The target is the FAS1-like dehydratase domain-containing protein from a Chloroflexota bacterium.

Target sequence: MTAEPDFHDLARGDEFLLPSFSFDASSIRAYLDATGEPVERWDGVVPPIAAGALALGALMERVPLPGGALHAGQEFEFLRAIAPGESLETLVRVAQRSERRGTLLLALEVELRSSSDGETVLRGRSTVAAPAGEAAS

Starting nanobody, numbered sequentially along the chain: DVQLVESGGGLVQPGGSLRLSCAASESISSLGSLAWYRQGPGEQRELVAVIKRSGSTEYADSVKGRFTISRDNAKNMVYLLMSNLRPEDTAVYYCNRREIIPWGQGTQVTVSS

Predicted starting complex, target first:
Amino acid sequence: MTAEPDFHDLARGDEFLLPSFSFDASSIRAYLDATGEPVERWDGVVPPIAAGALALGALMERVPLPGGALHAGQEFEFLRAIAPGESLETLVRVAQRSERRGTLLLALEVELRSSSDGETVLRGRSTVAAPAGEAAS
Amino acid sequence: DVQLVESGGGLVQPGGSLRLSCAASESISSLGSLAWYRQGPGEQRELVAVIKRSGSTEYADSVKGRFTISRDNAKNMVYLLMSNLRPEDTAVYYCNRREIIPWGQGTQVTVSS
């Protein structure tokens, strides 16, 4: 029995939290090595794309995409630098839900907030297109 | 925004029965899965029962055979019928759409001799 929201049951305005996470220096280094990014470009800060990717990964783990789903769009907005070791909490909100001709479109917004002061450090928006489930009648 | 309000808690003796109610501010026929959770003293909130849009149900092992979740779409109500209650069932019980914030205030169930 799972506690996660069911993908097809999400409604516009729904909000939920993902578990807190942080990047330590070794995790930042591993990311940079794996992606080939220059270490000196990101010295002393968490690369914003790395933070976004981990938040997205956590989101997909909590709300698995159904068969036939497409990740149709992804946007990020970087609001301030993230220090190594800073604890981040992710709030997810269903910003849009629409259904046309058998296709469900969801827009999911994420906000990464520092756990210590609640300031938003990064925003993301994921657009997912999936086959609509049969409507209950 | 959908509000879910829990009621029906109280003090009962071991072996007793109680029915919890969850009133929705909007039609539950459009809400999908609905669930009951509970949080005992000093414990984390745990999932107790789920009822899906289809009407199919799932239960935590600790309550199988004793608790029944149901929904009445016409009345916008979800119920949890608790039978053969034990002291370990003592908790605040919450109704939710599977961990969507905010949580309601819950309703206290106390099972005591």

Every structure, gain and loss described here is a computed prediction, not a measurement.

The first design mutates Arg98 to Pro in the binder's CDR3, and predicted affinity decreases. Arg98 hydrogen bonds to target Thr2, including its backbone. Proline cannot donate such bonds and may constrain the loop, and the variant has no reliable binding pose. The starting nanobody remains the incumbent, the best design so far and the basis for the next.

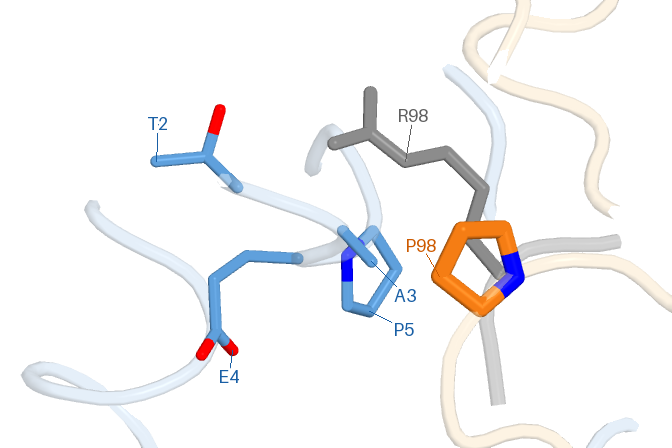
Arg98 to Pro near target Thr2 through Pro5, with the old side chain gray, the new one orange and target residues blue. Dashes in these pictures mark polar contacts in a single prediction; the text goes by what most predictions agree on, which may be fewer bonds.

Combining Val50 to Ala, Tyr59 to Ala and Glu99 to Ser ranks worse. In the incumbent, Val50 rests against target Met1, while the other two only graze the target. The variant cannot be placed with confidence. Trimming Val50 may cost hydrophobic contact, but the three effects cannot be separated.

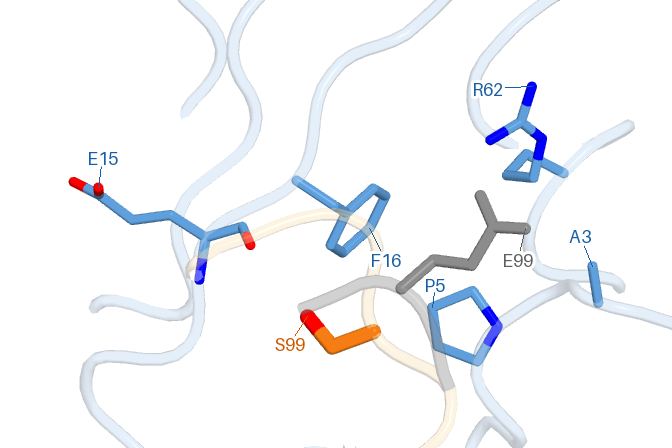
Glu99 to Ser, overlaid on the incumbent's pose, near target Ala3, Glu15, Phe16 and Arg62.

With Arg97 to Tyr and Arg98 to His, predicted affinity is lower. Arg97 forms a salt bridge with target Asp14 and a hydrogen bond to the backbone of target Asp9, while Arg98 holds target Thr2. No dependable pose emerges, plausibly because two positive charges are withdrawn from an acidic surface.

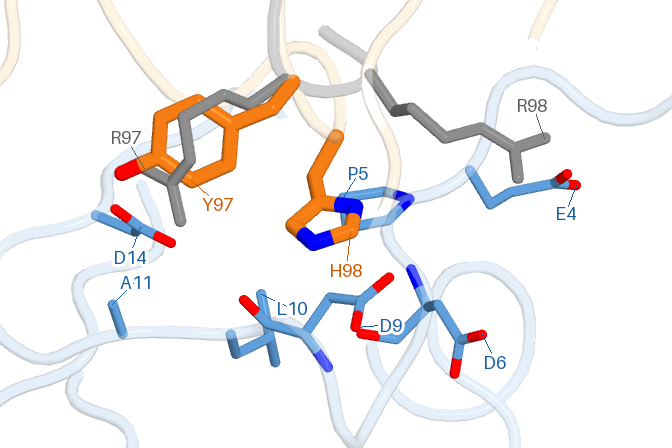
Arg97 to Tyr and Arg98 to His, overlaid on the incumbent's pose, near target Asp6, Asp9 and Asp14.

Glu99 to Leu is inferior by the score. The glutamate only brushes target Ala3, Glu15, Phe16 and Arg62, and the leucine variant's placement is uncertain, so the contacts do not explain the loss.

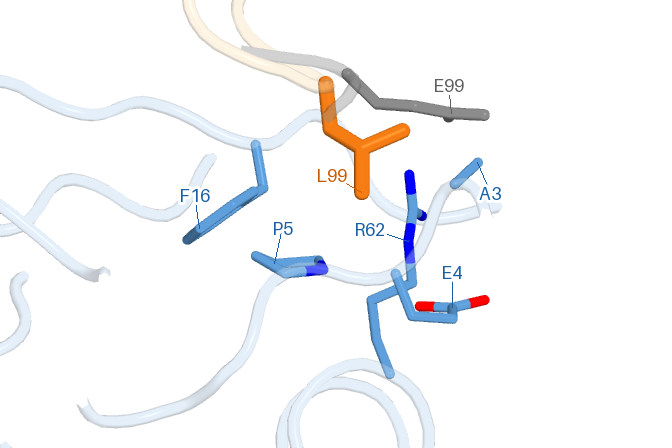
Glu99 to Leu beside target Ala3, Phe16 and Arg62.

Mutating Arg98 to Gly increases predicted affinity greatly. The hydrogen bonds to target Thr2 give way to one from the Gly98 backbone to target Arg62. Elsewhere, binder Ser33 and Val50 settle against target Ala3, and binder Leu47 against target Thr2, although Ser33 loses its backbone bond to target Asp9. Removing a poorly fitting arginine may let the target's N-terminus lie closer. This design becomes the incumbent.

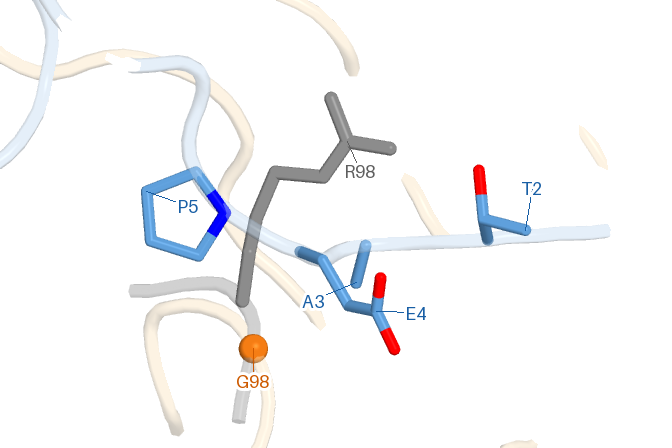
Arg98 to Gly beside target Thr2, Ala3, Glu4 and Pro5.

The next design pairs Gly98 to Leu with Ile101 to Leu and ranks worse. Leu98 keeps the bond to target Arg62 and adds packing against target Ala3, Glu4 and Pro5, but binder Ser33 and Val50 lose target Ala3, and binder Glu58 loses target Met1. Position 101 also parts from target Leu17. The new contacts may come at the expense of more useful ones, though neither mutation is tested alone.

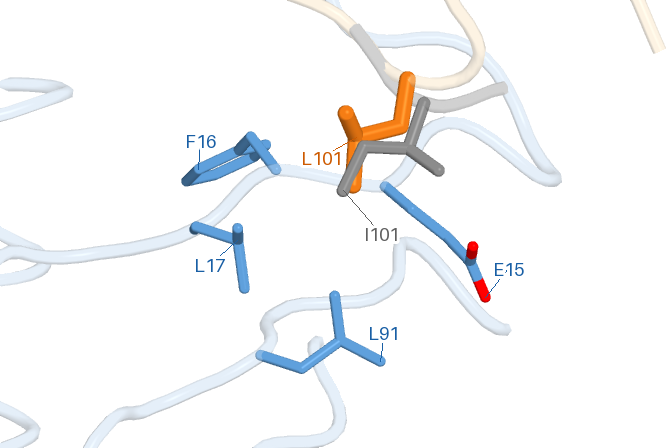
Ile101 to Leu among target Glu15, Phe16, Leu17 and Leu91.

Gly32 to Asp, in CDR1, lowers predicted affinity. Gly32 scarcely reaches target Asp9, whereas Asp32 bonds to it through its own backbone. Binder Leu31 and Ser33 also gain contacts, while binder Ile100 loses target Pro5. Placing a carboxylate beside target aspartates, or giving up glycine's flexibility, may outweigh the gains.

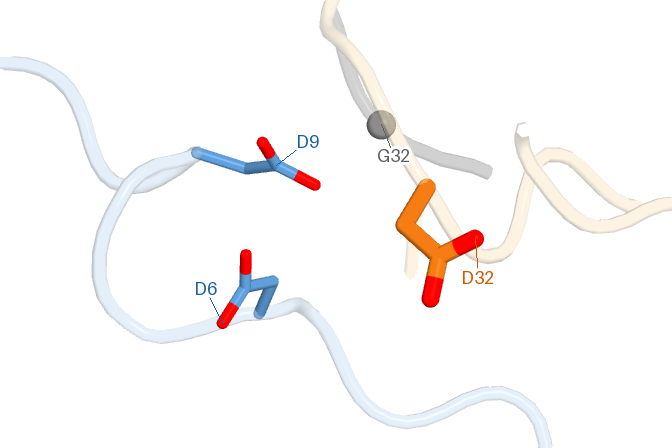
Gly32 to Asp near target Asp6 and Asp9.

Glu99 to Gly together with Ile101 to Leu is superior by the score. The contacts do not show why: position 99 still skims target Glu15 and Phe16, and Leu101 keeps the backbone-to-backbone hydrogen bond with target Glu15 and the packing along that strand through Leu17. Removing a negative charge near the target's Glu15 might help, but Leu99 also removed it and ranked worse, so glycine's small size or the change at 101 may matter. Both mutations are carried forward.

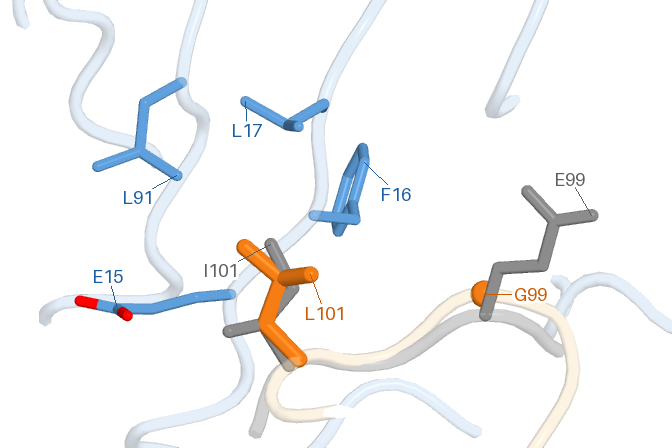
Glu99 to Gly and Ile101 to Leu beside target Glu15, Phe16 and Leu17.

On mutating Ile100 to His, predicted affinity decreases sharply. Ile100 lies against target Pro5, Asp14 and Phe16, and the histidine variant finds no convincing pose. A rigid, polar ring may suit this partly nonpolar spot less well than an aliphatic chain.

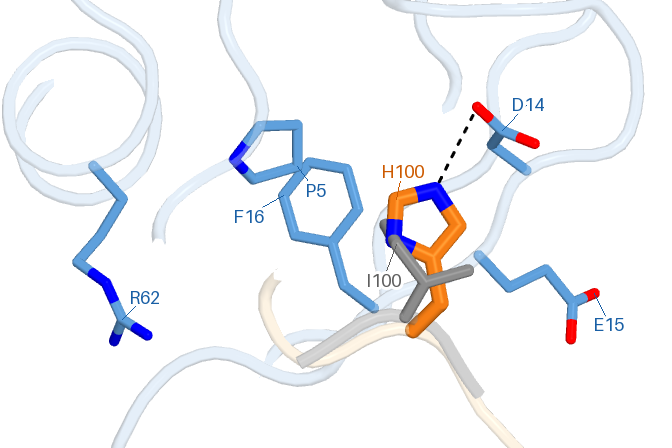
Ile100 to His near target Pro5, Asp14 and Phe16.

A design with Leu31 to Lys, Gly98 to Lys and Ile100 to Lys ranks better. Lys98 trades the bond to target Arg62 for hydrogen bonds to the backbone of target Thr2 and Glu4 and a salt bridge with target Asp6. Lys100 gives up target Phe16 but still packs against target Pro5 and Asp14, adding a salt bridge to that aspartate and a hydrogen bond to the backbone of target Asp9. Position 31 has no stable contact before or after.

Binder Ser33 also gains hydrogen bonds to target Asp9, and framework Tyr37 gains one to the backbone of target Ala3, while binder Leu47 and Val50 lose packing on the target's N-terminus. Slender, positive side chains appear to complement this acidic patch, though no single lysine can take the credit. All three enter the new incumbent.

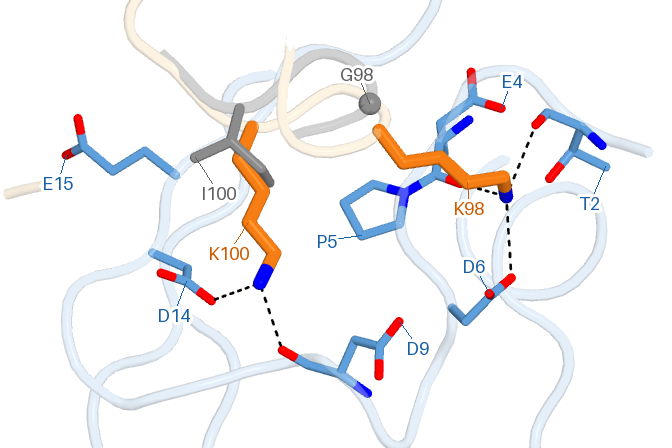
Gly98 to Lys and Ile100 to Lys with target Thr2, Glu4, Asp6, Asp9 and Asp14.

Lys98 to Arg, Lys100 to Ile and Leu101 to Ile restore three starting residues, and predicted affinity is much lower. Arg98 bonds to target Thr2 but misses target Glu4 and Asp6. Ile100 regains target Phe16 but cannot form a salt bridge, and Ile101 loses target Leu17. A recovered bond from binder Arg97 to target Asp9 does not compensate. The lost salt bridges are a likely cause, and in this model arginine does not reproduce lysine's contacts despite sharing its charge.

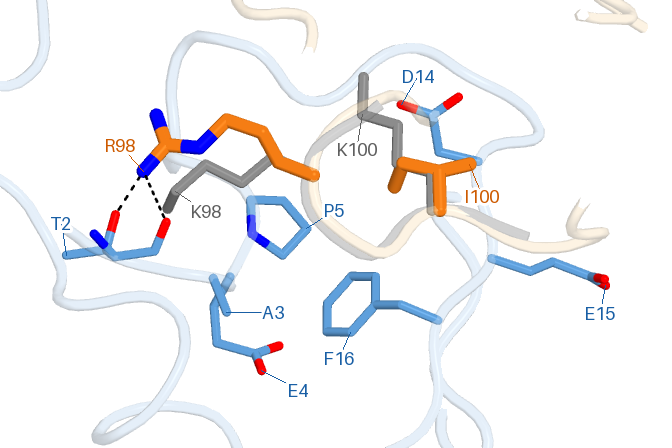
Lys98 to Arg and Lys100 to Ile near target Thr2, Pro5, Asp14 and Phe16.

Together, Ser33 to Leu, Arg53 to Lys and Lys100 to Arg rank far worse. In the incumbent, Ser33 hydrogen bonds to target Asp6 and Asp9, while Arg53 and Lys100 form salt bridges with target Asp9 and Asp14, respectively. The variant yields no trustworthy pose. Replacing a small hydroxyl side chain with a bulky nonpolar one is an obvious suspect, but either charge-preserving swap could contribute.

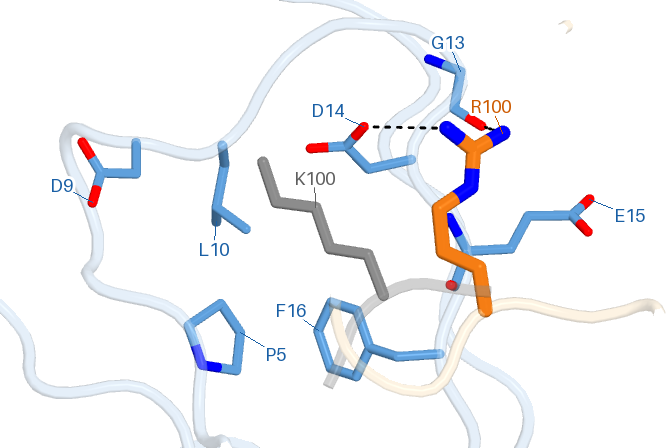
Lys100 to Arg near target Pro5, Asp9 and Asp14.

Glu58 to Tyr, in CDR2, is inferior to the incumbent by the score. Glu58 leans on target Met1, whereas the tyrosine makes no lasting contact, and binder Leu47 loses that methionine too. The larger ring may unsettle the tip of the target chain.

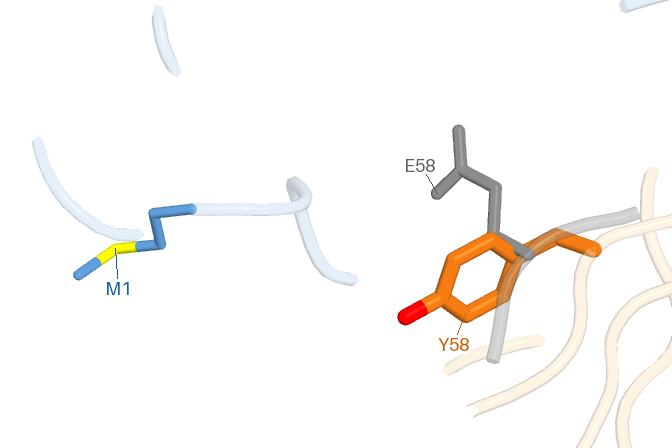
Glu58 to Tyr beside target Met1.

With Gly32 to Lys, predicted affinity decreases steeply. Like glycine, the lysine only grazes target Asp9, and binder Lys98 loses its bond to target Thr2 and its salt bridge with target Asp6. Since both charges lose at position 32, the site probably depends on glycine's small size or backbone freedom.

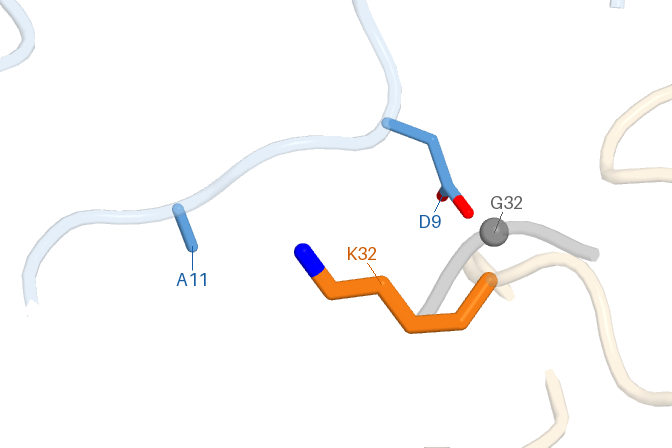
Gly32 to Lys near target Asp9 and Ala11.

Mutating Leu101 to Tyr gives a design that ranks far worse. Leu101 pairs its backbone with target Glu15 and nestles against target Leu17, while the tyrosine variant has no well-defined pose. Its ring may be too large to preserve that pairing.

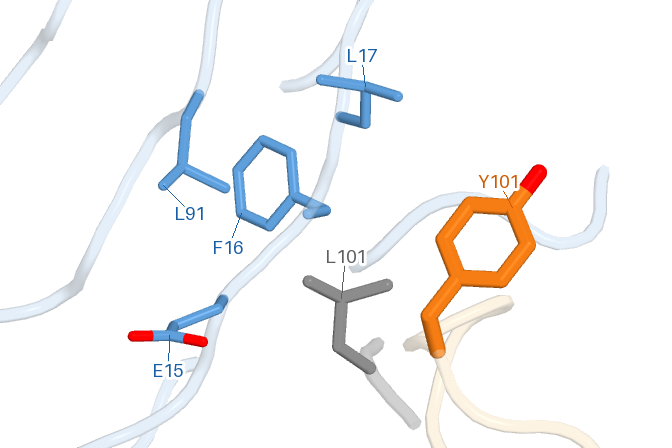
Leu101 to Tyr among target Glu15, Phe16, Leu17 and Leu91.

The best design overall differs from the start by Leu31 to Lys, Arg98 to Lys, Glu99 to Gly, Ile100 to Lys and Ile101 to Leu. Its predicted affinity is much higher than the starting nanobody's, and its interface is modelled with confidence.

Final sequence: DVQLVESGGGLVQPGGSLRLSCAASESISSKGSLAWYRQGPGEQRELVAVIKRSGSTEYADSVKGRFTISRDNAKNMVYLLMSNLRPEDTAVYYCNRKGKLPWGQGTQVTVSS

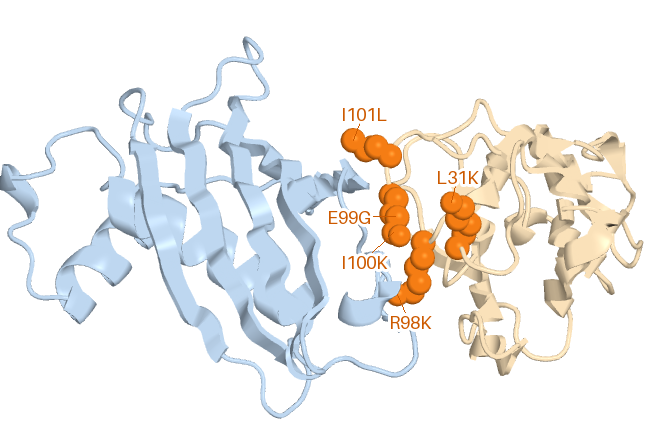
The final complex, with the target pale blue, the binder pale orange and side chains that differ from the start as orange spheres.

The predictions favor a binder that meets this target's aspartates with well-placed positive charges: Arg53 for target Asp9, Lys98 for target Asp6, and Arg97 and Lys100 for target Asp14. Small, polar Ser33 adds hydrogen bonds to the same patch. Position 101 suits a medium aliphatic side chain that lets its backbone pair with the target strand, while binder Tyr37, Leu47 and Glu58 hold the target's N-terminus. Glycine is favored at 32 and accompanies a gain at 99, and Lys31 has no evident role in contact.

The predictions argue against rings at 58, 98, 100 and 101, leucine at 99, either charge at 32 and, less certainly, nonpolar bulk at 33. They also caution against treating arginine as a substitute for lysine at 98: even on this acidic surface, a positive charge seems to help only where its side chain fits.